# Editing a minibinder against a Castellaniella DUF6573 family protein

Target, a DUF6573 family protein from Castellaniella: MNTYEVGHGNRLSSRAQAIRDGRLIDITRQAGRVGFRVPVAITRAAWQDCVEWADTTASHETEDCRLHDLLRELNERAVLASELDPEGVALMRFYRVPAGAEHTVAEVTTLALHSGMDEHDMPIITISLAGEADYSAA

Starting binder: MSEEEARAEARRLYRAMADMKEEVLRRLEAATDPEERRRLEEKRREKMPELFRLLLFGPLEQVEATYKLIEETMAEYGLKEEFRRRLAAR

Predicted starting complex, target first:
Amino acid sequence: MNTYEVGHGNRLSSRAQAIRDGRLIDITRQAGRVGFRVPVAITRAAWQDCVEWADTTASHETEDCRLHDLLRELNERAVLASELDPEGVALMRFYRVPAGAEHTVAEVTTLALHSGMDEHDMPIITISLAGEADYSAA
Amino acid sequence: MSEEEARAEARRLYRAMADMKEEVLRRLEAATDPEERRRLEEKRREKMPELFRLLLFGPLEQVEATYKLIEETMAEYGLKEEFRRRLAAR
């Protein structure tokens, strides 16, 4: 009977550990530029799917634009409003050109936004692929 | 207000709103009229997620407007003054 709710995402500093280990990427600064008011992180898998752009000398500039587009879309999608509350999960359909694509045709993926609070009652957001395993369970 | 002050205010509002979830549920459970209970429950499901979203992101100049929307929503439950007290404690 000692089942505890550990799904708050950061009680044991697992969020800080995930960022240190590269399982989460801290994007708080970039999110702030588009109007986010809380710390934001994205999983490595979501980063690789939606942001990372391999094999070019301008990859950082491309990644910056792709991240900006993702974060801007978060502010504009109606589906987020109906699902987002404390400790809730919201799904977002997001169109991007997959990394390494031969054509510039956008394809849809589904992202999950996880909201919650850290151990200091700071509201936080984590962005993952839909159905992704819990990043905090190392 | 500065950008940093607006962010801090939005976080404070978010925490106070999170505190109010239990009070809203208590108000719903206390309602004796089934039609009124249904209306308040539908309003909760419709409005609370939108208010939380508006506090987490969006243009910083909308934070004060969001505060007003929260007060209007809490007033539907008779909780406007309770919300103000909890906000002051945060």

All structures and binding effects here are model predictions, so experiments might show otherwise.

## Round 1: R7Q+F52L

Would the R7Q+F52L variant outcompete the starting design for the target?

Result: No, it is predicted to lose. The binder gives up a positive charge in helix 1 and an aromatic ring in helix 2. Neither design can be placed reliably on the target, so contacts cannot explain the loss. The starting design remains the incumbent.

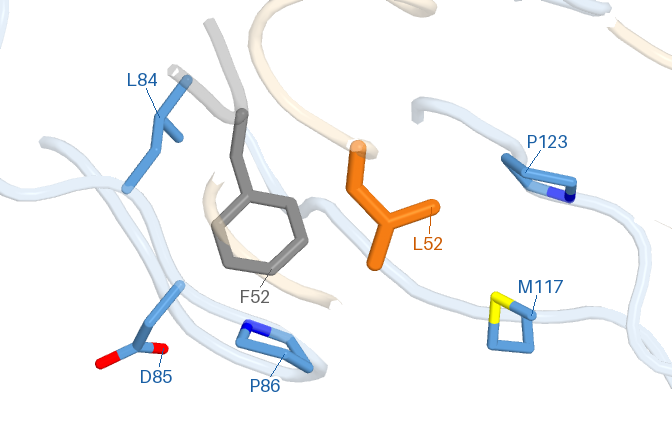
F52L near target Leu84, Pro86 and Met117, with the old side chain gray, the new one orange and target residues blue. Dashes in these pictures mark polar contacts in a single prediction; only those that persist from model to model count as bonds in the text.

## Round 2: R45D

Is R45D harmful or helpful?

Result: Harmful, according to the prediction. The edit reverses a charge in binder helix 2, but with the binding geometry still uncertain, the cause is unclear. It is dropped.

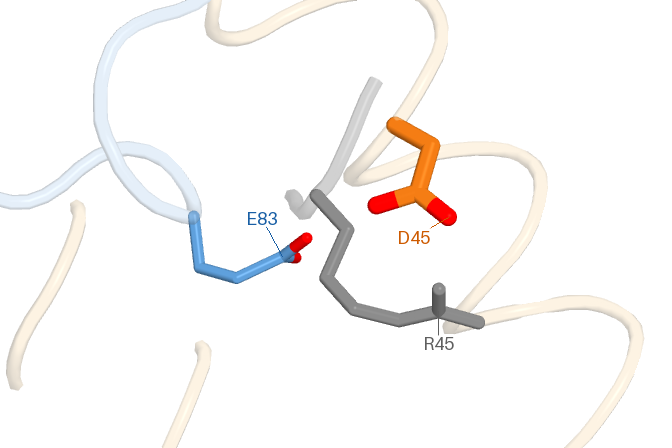
R45D with target Glu83.

## Round 3: K21R

In what direction, if any, would K21R move binding to the target?

Result: Upward, as modelled. A well-defined complex emerges, in which Arg21 of binder helix 1 rests against target Asp85 and Pro86 and forms a salt bridge with the aspartate. Lysine is positive too, so the advantage may lie in arginine's longer reach and broader charged tip. This variant becomes the incumbent.

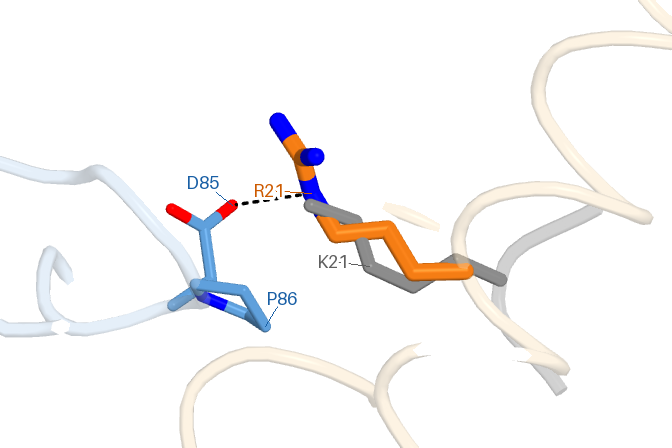
K21R with target Asp85 and Pro86.

## Round 4: F57M

Is F57M deleterious to binding of the target?

Result: No; it is predicted to be advantageous. In the binder loop after helix 2, Phe57 contacts target Phe36, Asn75, Ala78, Val79, Leu84 and Ile125, while its backbone hydrogen-bonds to target Arg37. Met57 retains only Phe36 and Asn75, but binder Arg21 gains a salt bridge to target Glu87. Flexible methionine may let the whole binder settle more comfortably. The edit is kept.

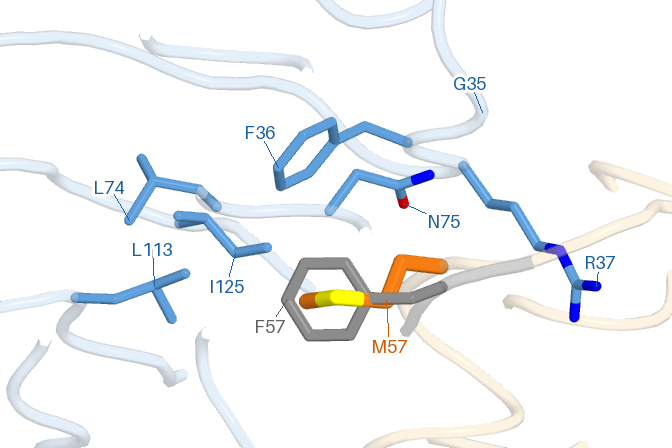
F57M among target Phe36, Arg37, Asn75 and Ile125.

## Round 5: V63W

Would the V63W variant outcompete the incumbent?

Result: No, it is expected to lose heavily. Val63, in binder helix 3, only grazes target Arg37, and with tryptophan there the binder has no dependable placement. The large ring may crowd the interface or disturb the binder's own helices. Valine stays.

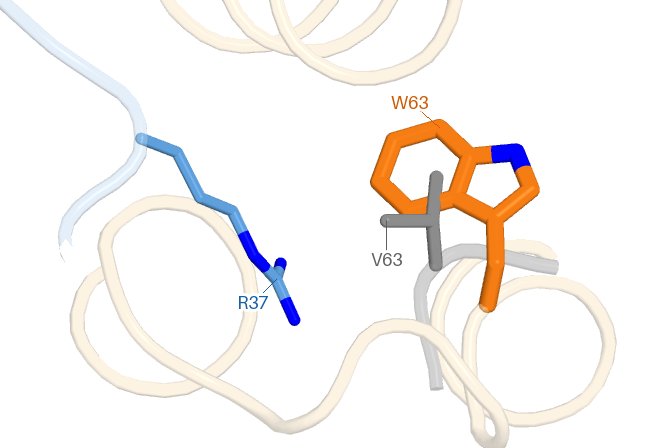
V63W overlaid on the incumbent's pose, with target Arg37.

## Round 6: K43F

Does K43F harm or help?

Result: It harms predicted binding. Neither residue at this site in binder helix 2 touches the target consistently, yet binder Arg21 loses its packing and salt bridge with target Glu87. The effect seems indirect, and the edit is discarded.

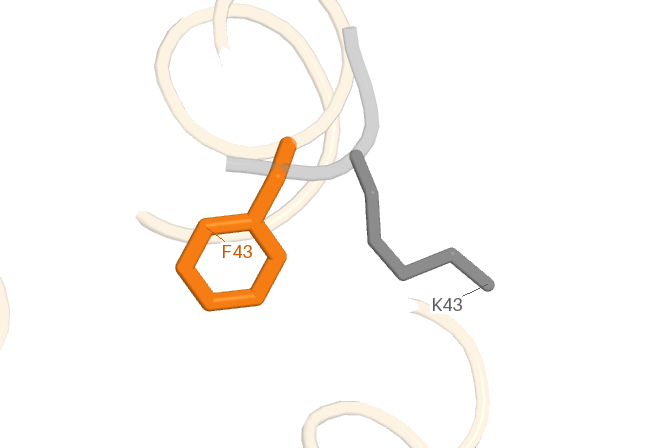
K43F, with no target residue near enough to be drawn.

## Round 7: R7L+K43F+R45D

Which way, if any, would R7L+K43F+R45D move binding?

Result: Sharply downward, in the prediction. The incumbent's Arg7 hydrogen-bonds to the backbone of target Phe36, which a leucine side chain cannot do, while its Lys43 and Arg45 make no lasting target contact. The variant has no clear binding mode and is rejected. K43F and R45D have each hurt alone, so the blame cannot be fixed on R7L.

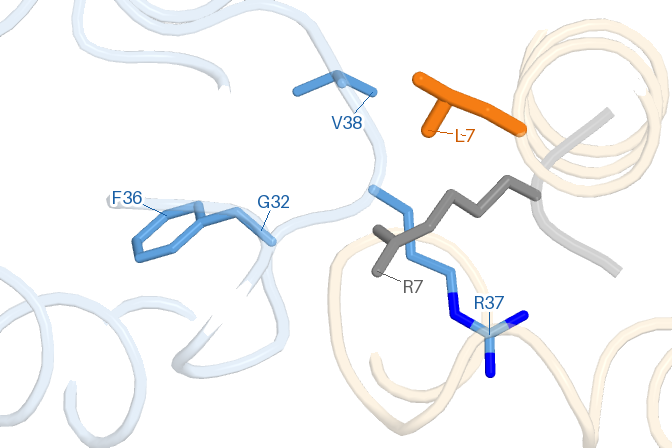
R7L with target Gly32, Phe36, Arg37 and Val38.

## Round 8: M57Q

Is M57Q deleterious to binding?

Result: Yes, severely so, as computed. Binder Met57 lies against target Phe36 and Asn75, and with glutamine the complex becomes uncertain. Glutamine is similar in length but polar, which suggests that this site needs hydrophobic character as well as flexibility. Methionine is retained.

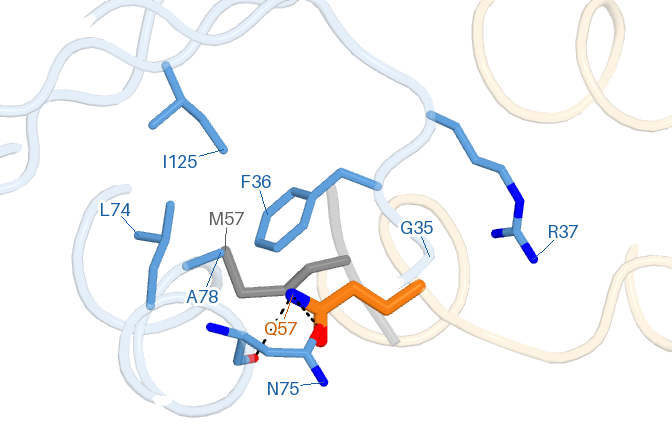
M57Q among target Phe36, Leu74, Asn75 and Ala78.

## Round 9: L56Y

Would the L56Y variant beat the incumbent to the target?

Result: No, it is predicted to fall far behind. Leu56, at the end of binder helix 2, nestles against target Val38 and Ile125 and makes a backbone-to-backbone hydrogen bond with target Arg37. Tyrosine, probably too bulky or polar for this spot, leaves no reliable arrangement. The incumbent stands.

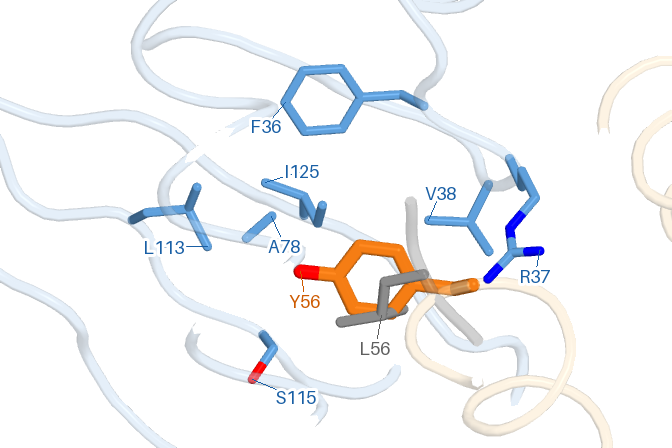
L56Y among target Arg37, Val38, Leu113 and Ile125.

## Round 10: R11I

Is R11I harmful or helpful?

Result: Helpful, the prediction suggests. In binder helix 1, Arg11 hydrogen-bonds to the backbone of target Arg37 and touches target Met122 and Pro123. Ile11 keeps the Pro123 contact, and binder Arg7 now bonds to the Arg37 backbone, although binder Arg21 lets go of target Glu87. A compact hydrophobic residue may suit this nonpolar patch better. R11I is carried forward.

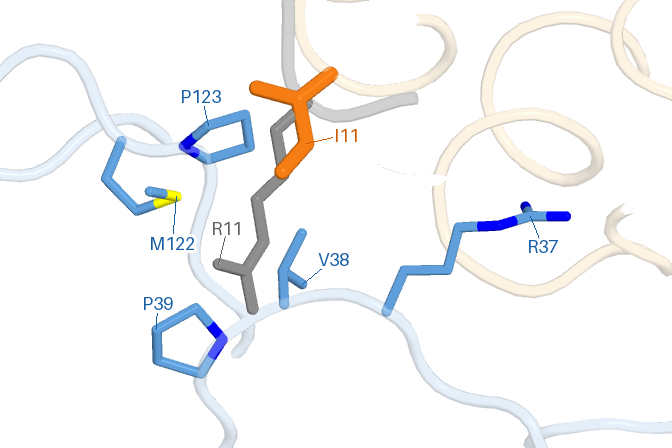
R11I with target Arg37, Met122 and Pro123.

## Round 11: R15P+R53Y

In what direction, if any, would R15P+R53Y move binding?

Result: Upward, as computed. Binder Pro15 keeps the old arginine's contact with target Met117 but gives up its salt bridge and hydrogen bond with target Asp121. At binder position 53, hydrogen bonds to the backbone of target Asn75 and Ala78 give way to tyrosine packing against target Ala78, Val79, Ser82 and Ala90.

Elsewhere, binder Tyr14 engages target Ser115 and Gly116, while binder Leu60 and Arg90 release target Arg37 and Asp121, respectively. New packing may outweigh the lost polar bonds, though neither edit can be credited alone. Both join the incumbent.

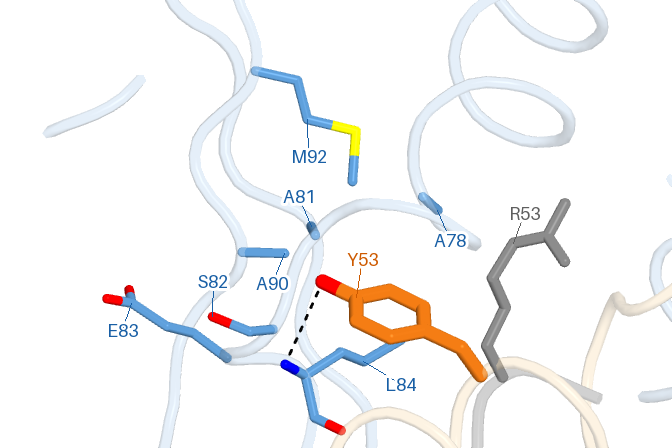
R53Y among target Ala78, Ser82, Leu84 and Ala90.

## Round 12: R7L+R45D+Y67R

Is R7L+R45D+Y67R deleterious to binding?

Result: Yes, the predicted loss is large. Of these binder positions, only Arg7 steadily touches the target in the incumbent, at target Arg37. The variant cannot be positioned with confidence, and this round does not separate the edits' effects. None is adopted.

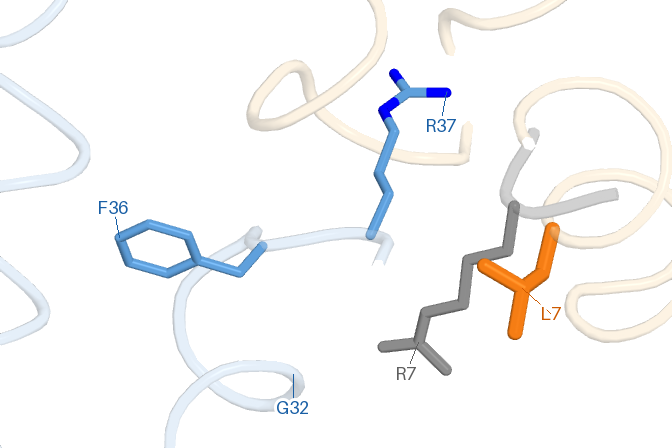
R7L with target Gly32, Phe36 and Arg37.

## Round 13: R7L

Would a variant carrying only R7L outcompete the incumbent?

Result: No, it is expected to lose by a wide margin. Replacing binder Arg7, which lies along target Arg37, is enough to leave the complex undefined, and could account for much of the losses in rounds 7 and 12. Leucine presumably lacks the reach and polar tip this site favors. Arginine stays.

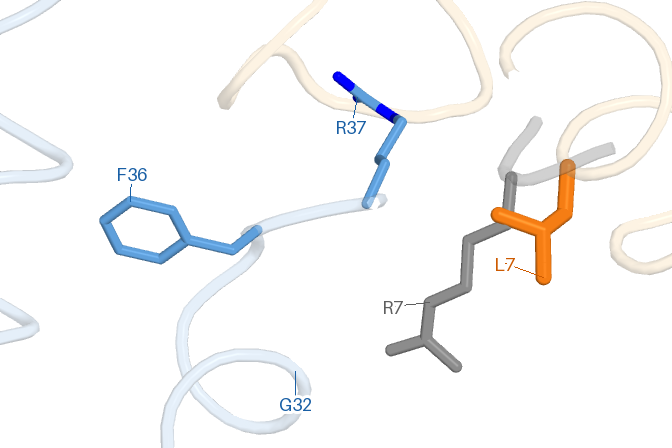
R7L overlaid on the incumbent's pose, with target Gly32, Phe36 and Arg37.

## Round 14: L55A

Does L55A harm or help?

Result: It greatly harms modelled binding. The backbone of Leu55, in binder helix 2, hydrogen-bonds to target Arg37. Ala55 merely brushes that arginine, which bonds to the backbone of binder Pro59 instead. Leucine's bulk may hold the helix end in shape, positioning its backbone. The edit is dropped.

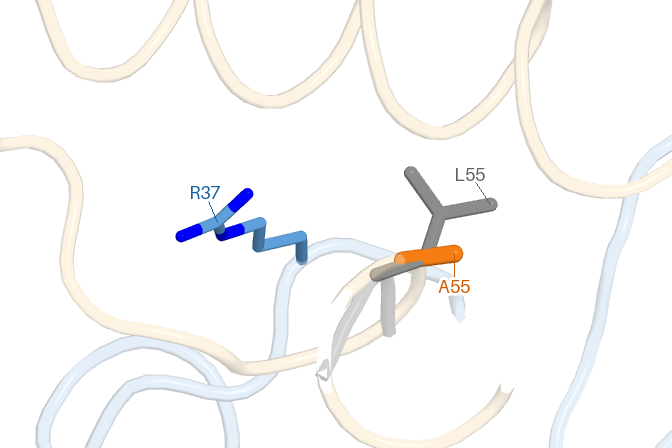
L55A with target Arg37.

## Round 15: A6E

Which way, if any, would A6E move binding?

Result: Downward, in the prediction. In binder helix 1, alanine and glutamate alike only skim target Arg37, and no salt bridge forms despite the opposite charges. The backbone of binder Pro59 gains a bond to Arg37, as with L55A, but the contacts do not clearly explain the loss. Alanine is retained.

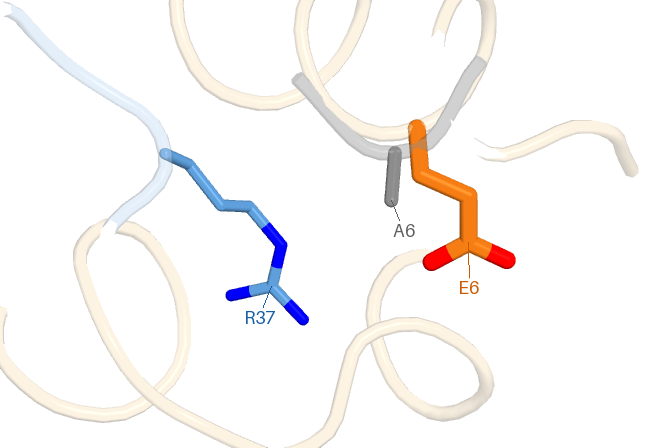
A6E with target Arg37.

## Round 16: R45D+L54K+L56I

Is R45D+L54K+L56I deleterious to binding?

Result: No; it is computed to be advantageous. Binder Asp45 touches target Pro86, where the arginine had no steady partner. Binder Lys54 keeps the backbone bond to target Arg37 and adds packing with target Val79. Binder Ile56 preserves leucine's contacts with target Arg37, Val38 and Ile125.

Nearby, binder Tyr53 reaches target Ser115, the backbone of binder Met57 switches from target Asn75 to Arg37, and binder Gly58 takes up Asn75. All three edits are kept, with their shares unknown. R45D hurt in round 2, so it may depend on context or be offset by its companions.

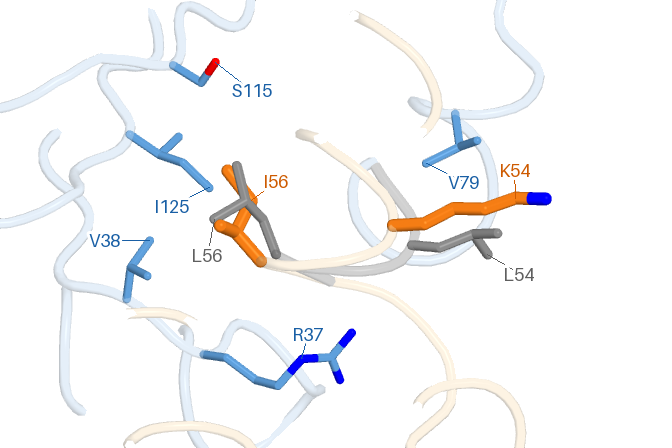
L56I and L54K with target Arg37, Val38, Val79 and Ile125.

## Round 17: L55H+M57L+L60I

Would the L55H+M57L+L60I variant outcompete the incumbent?

Result: No, it is predicted to lose badly. Binder His55 keeps the backbone bond to target Arg37, and binder position 60 remains marginal. Binder Leu57 holds most of methionine's contacts but misses target Leu113, while binder Tyr53 shifts from target Ser115 to Ala78. These modest changes hardly explain so large a loss, and the set is rejected.

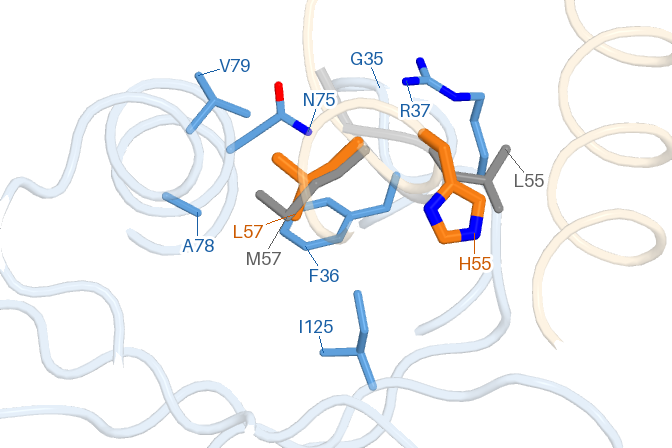
M57L and L55H with target Phe36, Arg37, Asn75 and Ala78.

## Round 18: Y14E

Is Y14E harmful or helpful?

Result: Very harmful, as modelled. Tyr14, in binder helix 1, covers target Ser115, Gly116, Met117 and Pro123, hydrogen-bonding to Ser115 and the Gly116 backbone. With glutamate no trustworthy complex emerges, probably because a charge replaces a broad ring on an uncharged surface. Tyrosine stays.

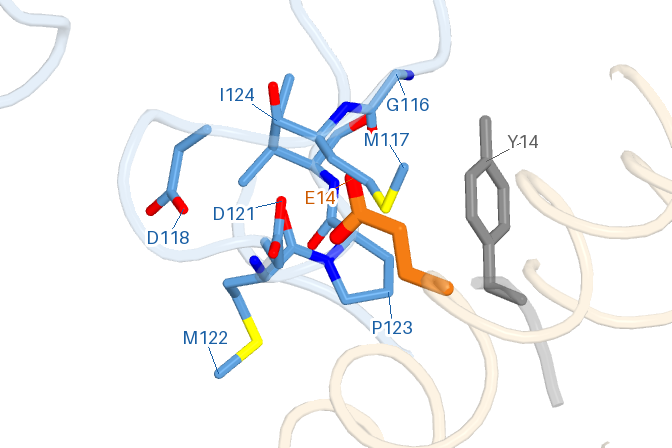
Y14E overlaid on the incumbent's pose, with target Gly116, Met117, Asp121 and Pro123.

## Round 19: G58N+P59Y

In what direction, if any, would G58N+P59Y move binding?

Result: Steeply downward, as predicted. In the binder loop, the Gly58 backbone hydrogen-bonds to target Arg37 and Asn75, while Pro59 scarcely meets that arginine. The variant has no settled placement. Glycine's freedom and proline's rigidity may both shape this turn, so either edit could be responsible. Neither is kept.

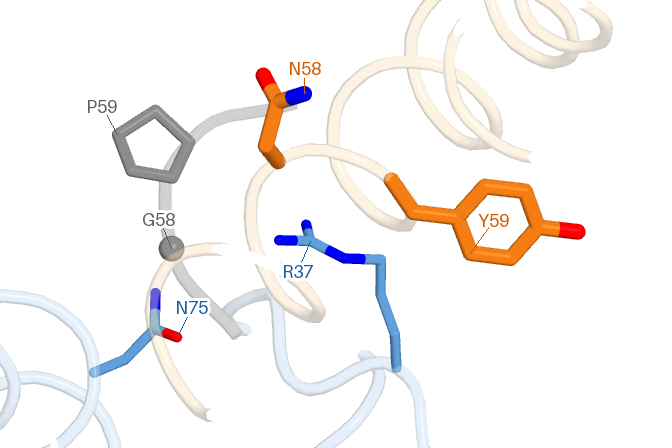
G58N+P59Y overlaid on the incumbent's pose, with target Arg37 and Asn75.

## R11I+R15P+K21R+R45D+R53Y+L54K+L56I+F57M

The incumbent from round 16 is the best design overall, with a confidently modelled interface and far better predicted binding than the start.

Final binder: MSEEEARAEAIRLYPAMADMREEVLRRLEAATDPEERRRLEEKRDEKMPELFYKLIMGPLEQVEATYKLIEETMAEYGLKEEFRRRLAAR

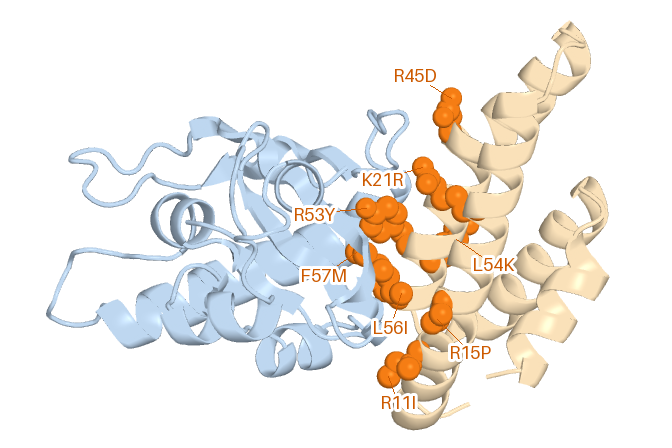
The whole final complex, with the target pale blue, the binder pale orange and side chains that differ from the start as orange spheres.

## What this target wants from a binder

The predictions favor a binder whose backbone at positions 54 to 58 hydrogen-bonds to target Arg37, probably held in shape by Leu55 and the Gly58–Pro59 turn. Binder position 56 suits leucine or isoleucine against target Val38 and Ile125. Position 57 suits flexible, nonpolar methionine against target Phe36, Asn75, Ala78 and Leu113.

On binder helix 1, they favor Arg7 beside target Arg37, hydrophobic Ile11 on target Met122 and Pro123, aromatic Tyr14 across target Ser115 to Met117, and Arg21 at the target's Pro86 loop. On helix 2, Tyr53 ends up against target Ala90 and Ser115, bonding to the backbone of target Gly88 and Leu113. Its support, like that for binder Pro15, Asp45, Lys54 and Ile56, comes only from combined edits.

The predictions disfavor large rings at binder positions 43, 56 and 63, glutamine at 57, leucine at 7, alanine at 55, glutamate at 6 or 14, and replacing the glycine–proline turn with asparagine and tyrosine.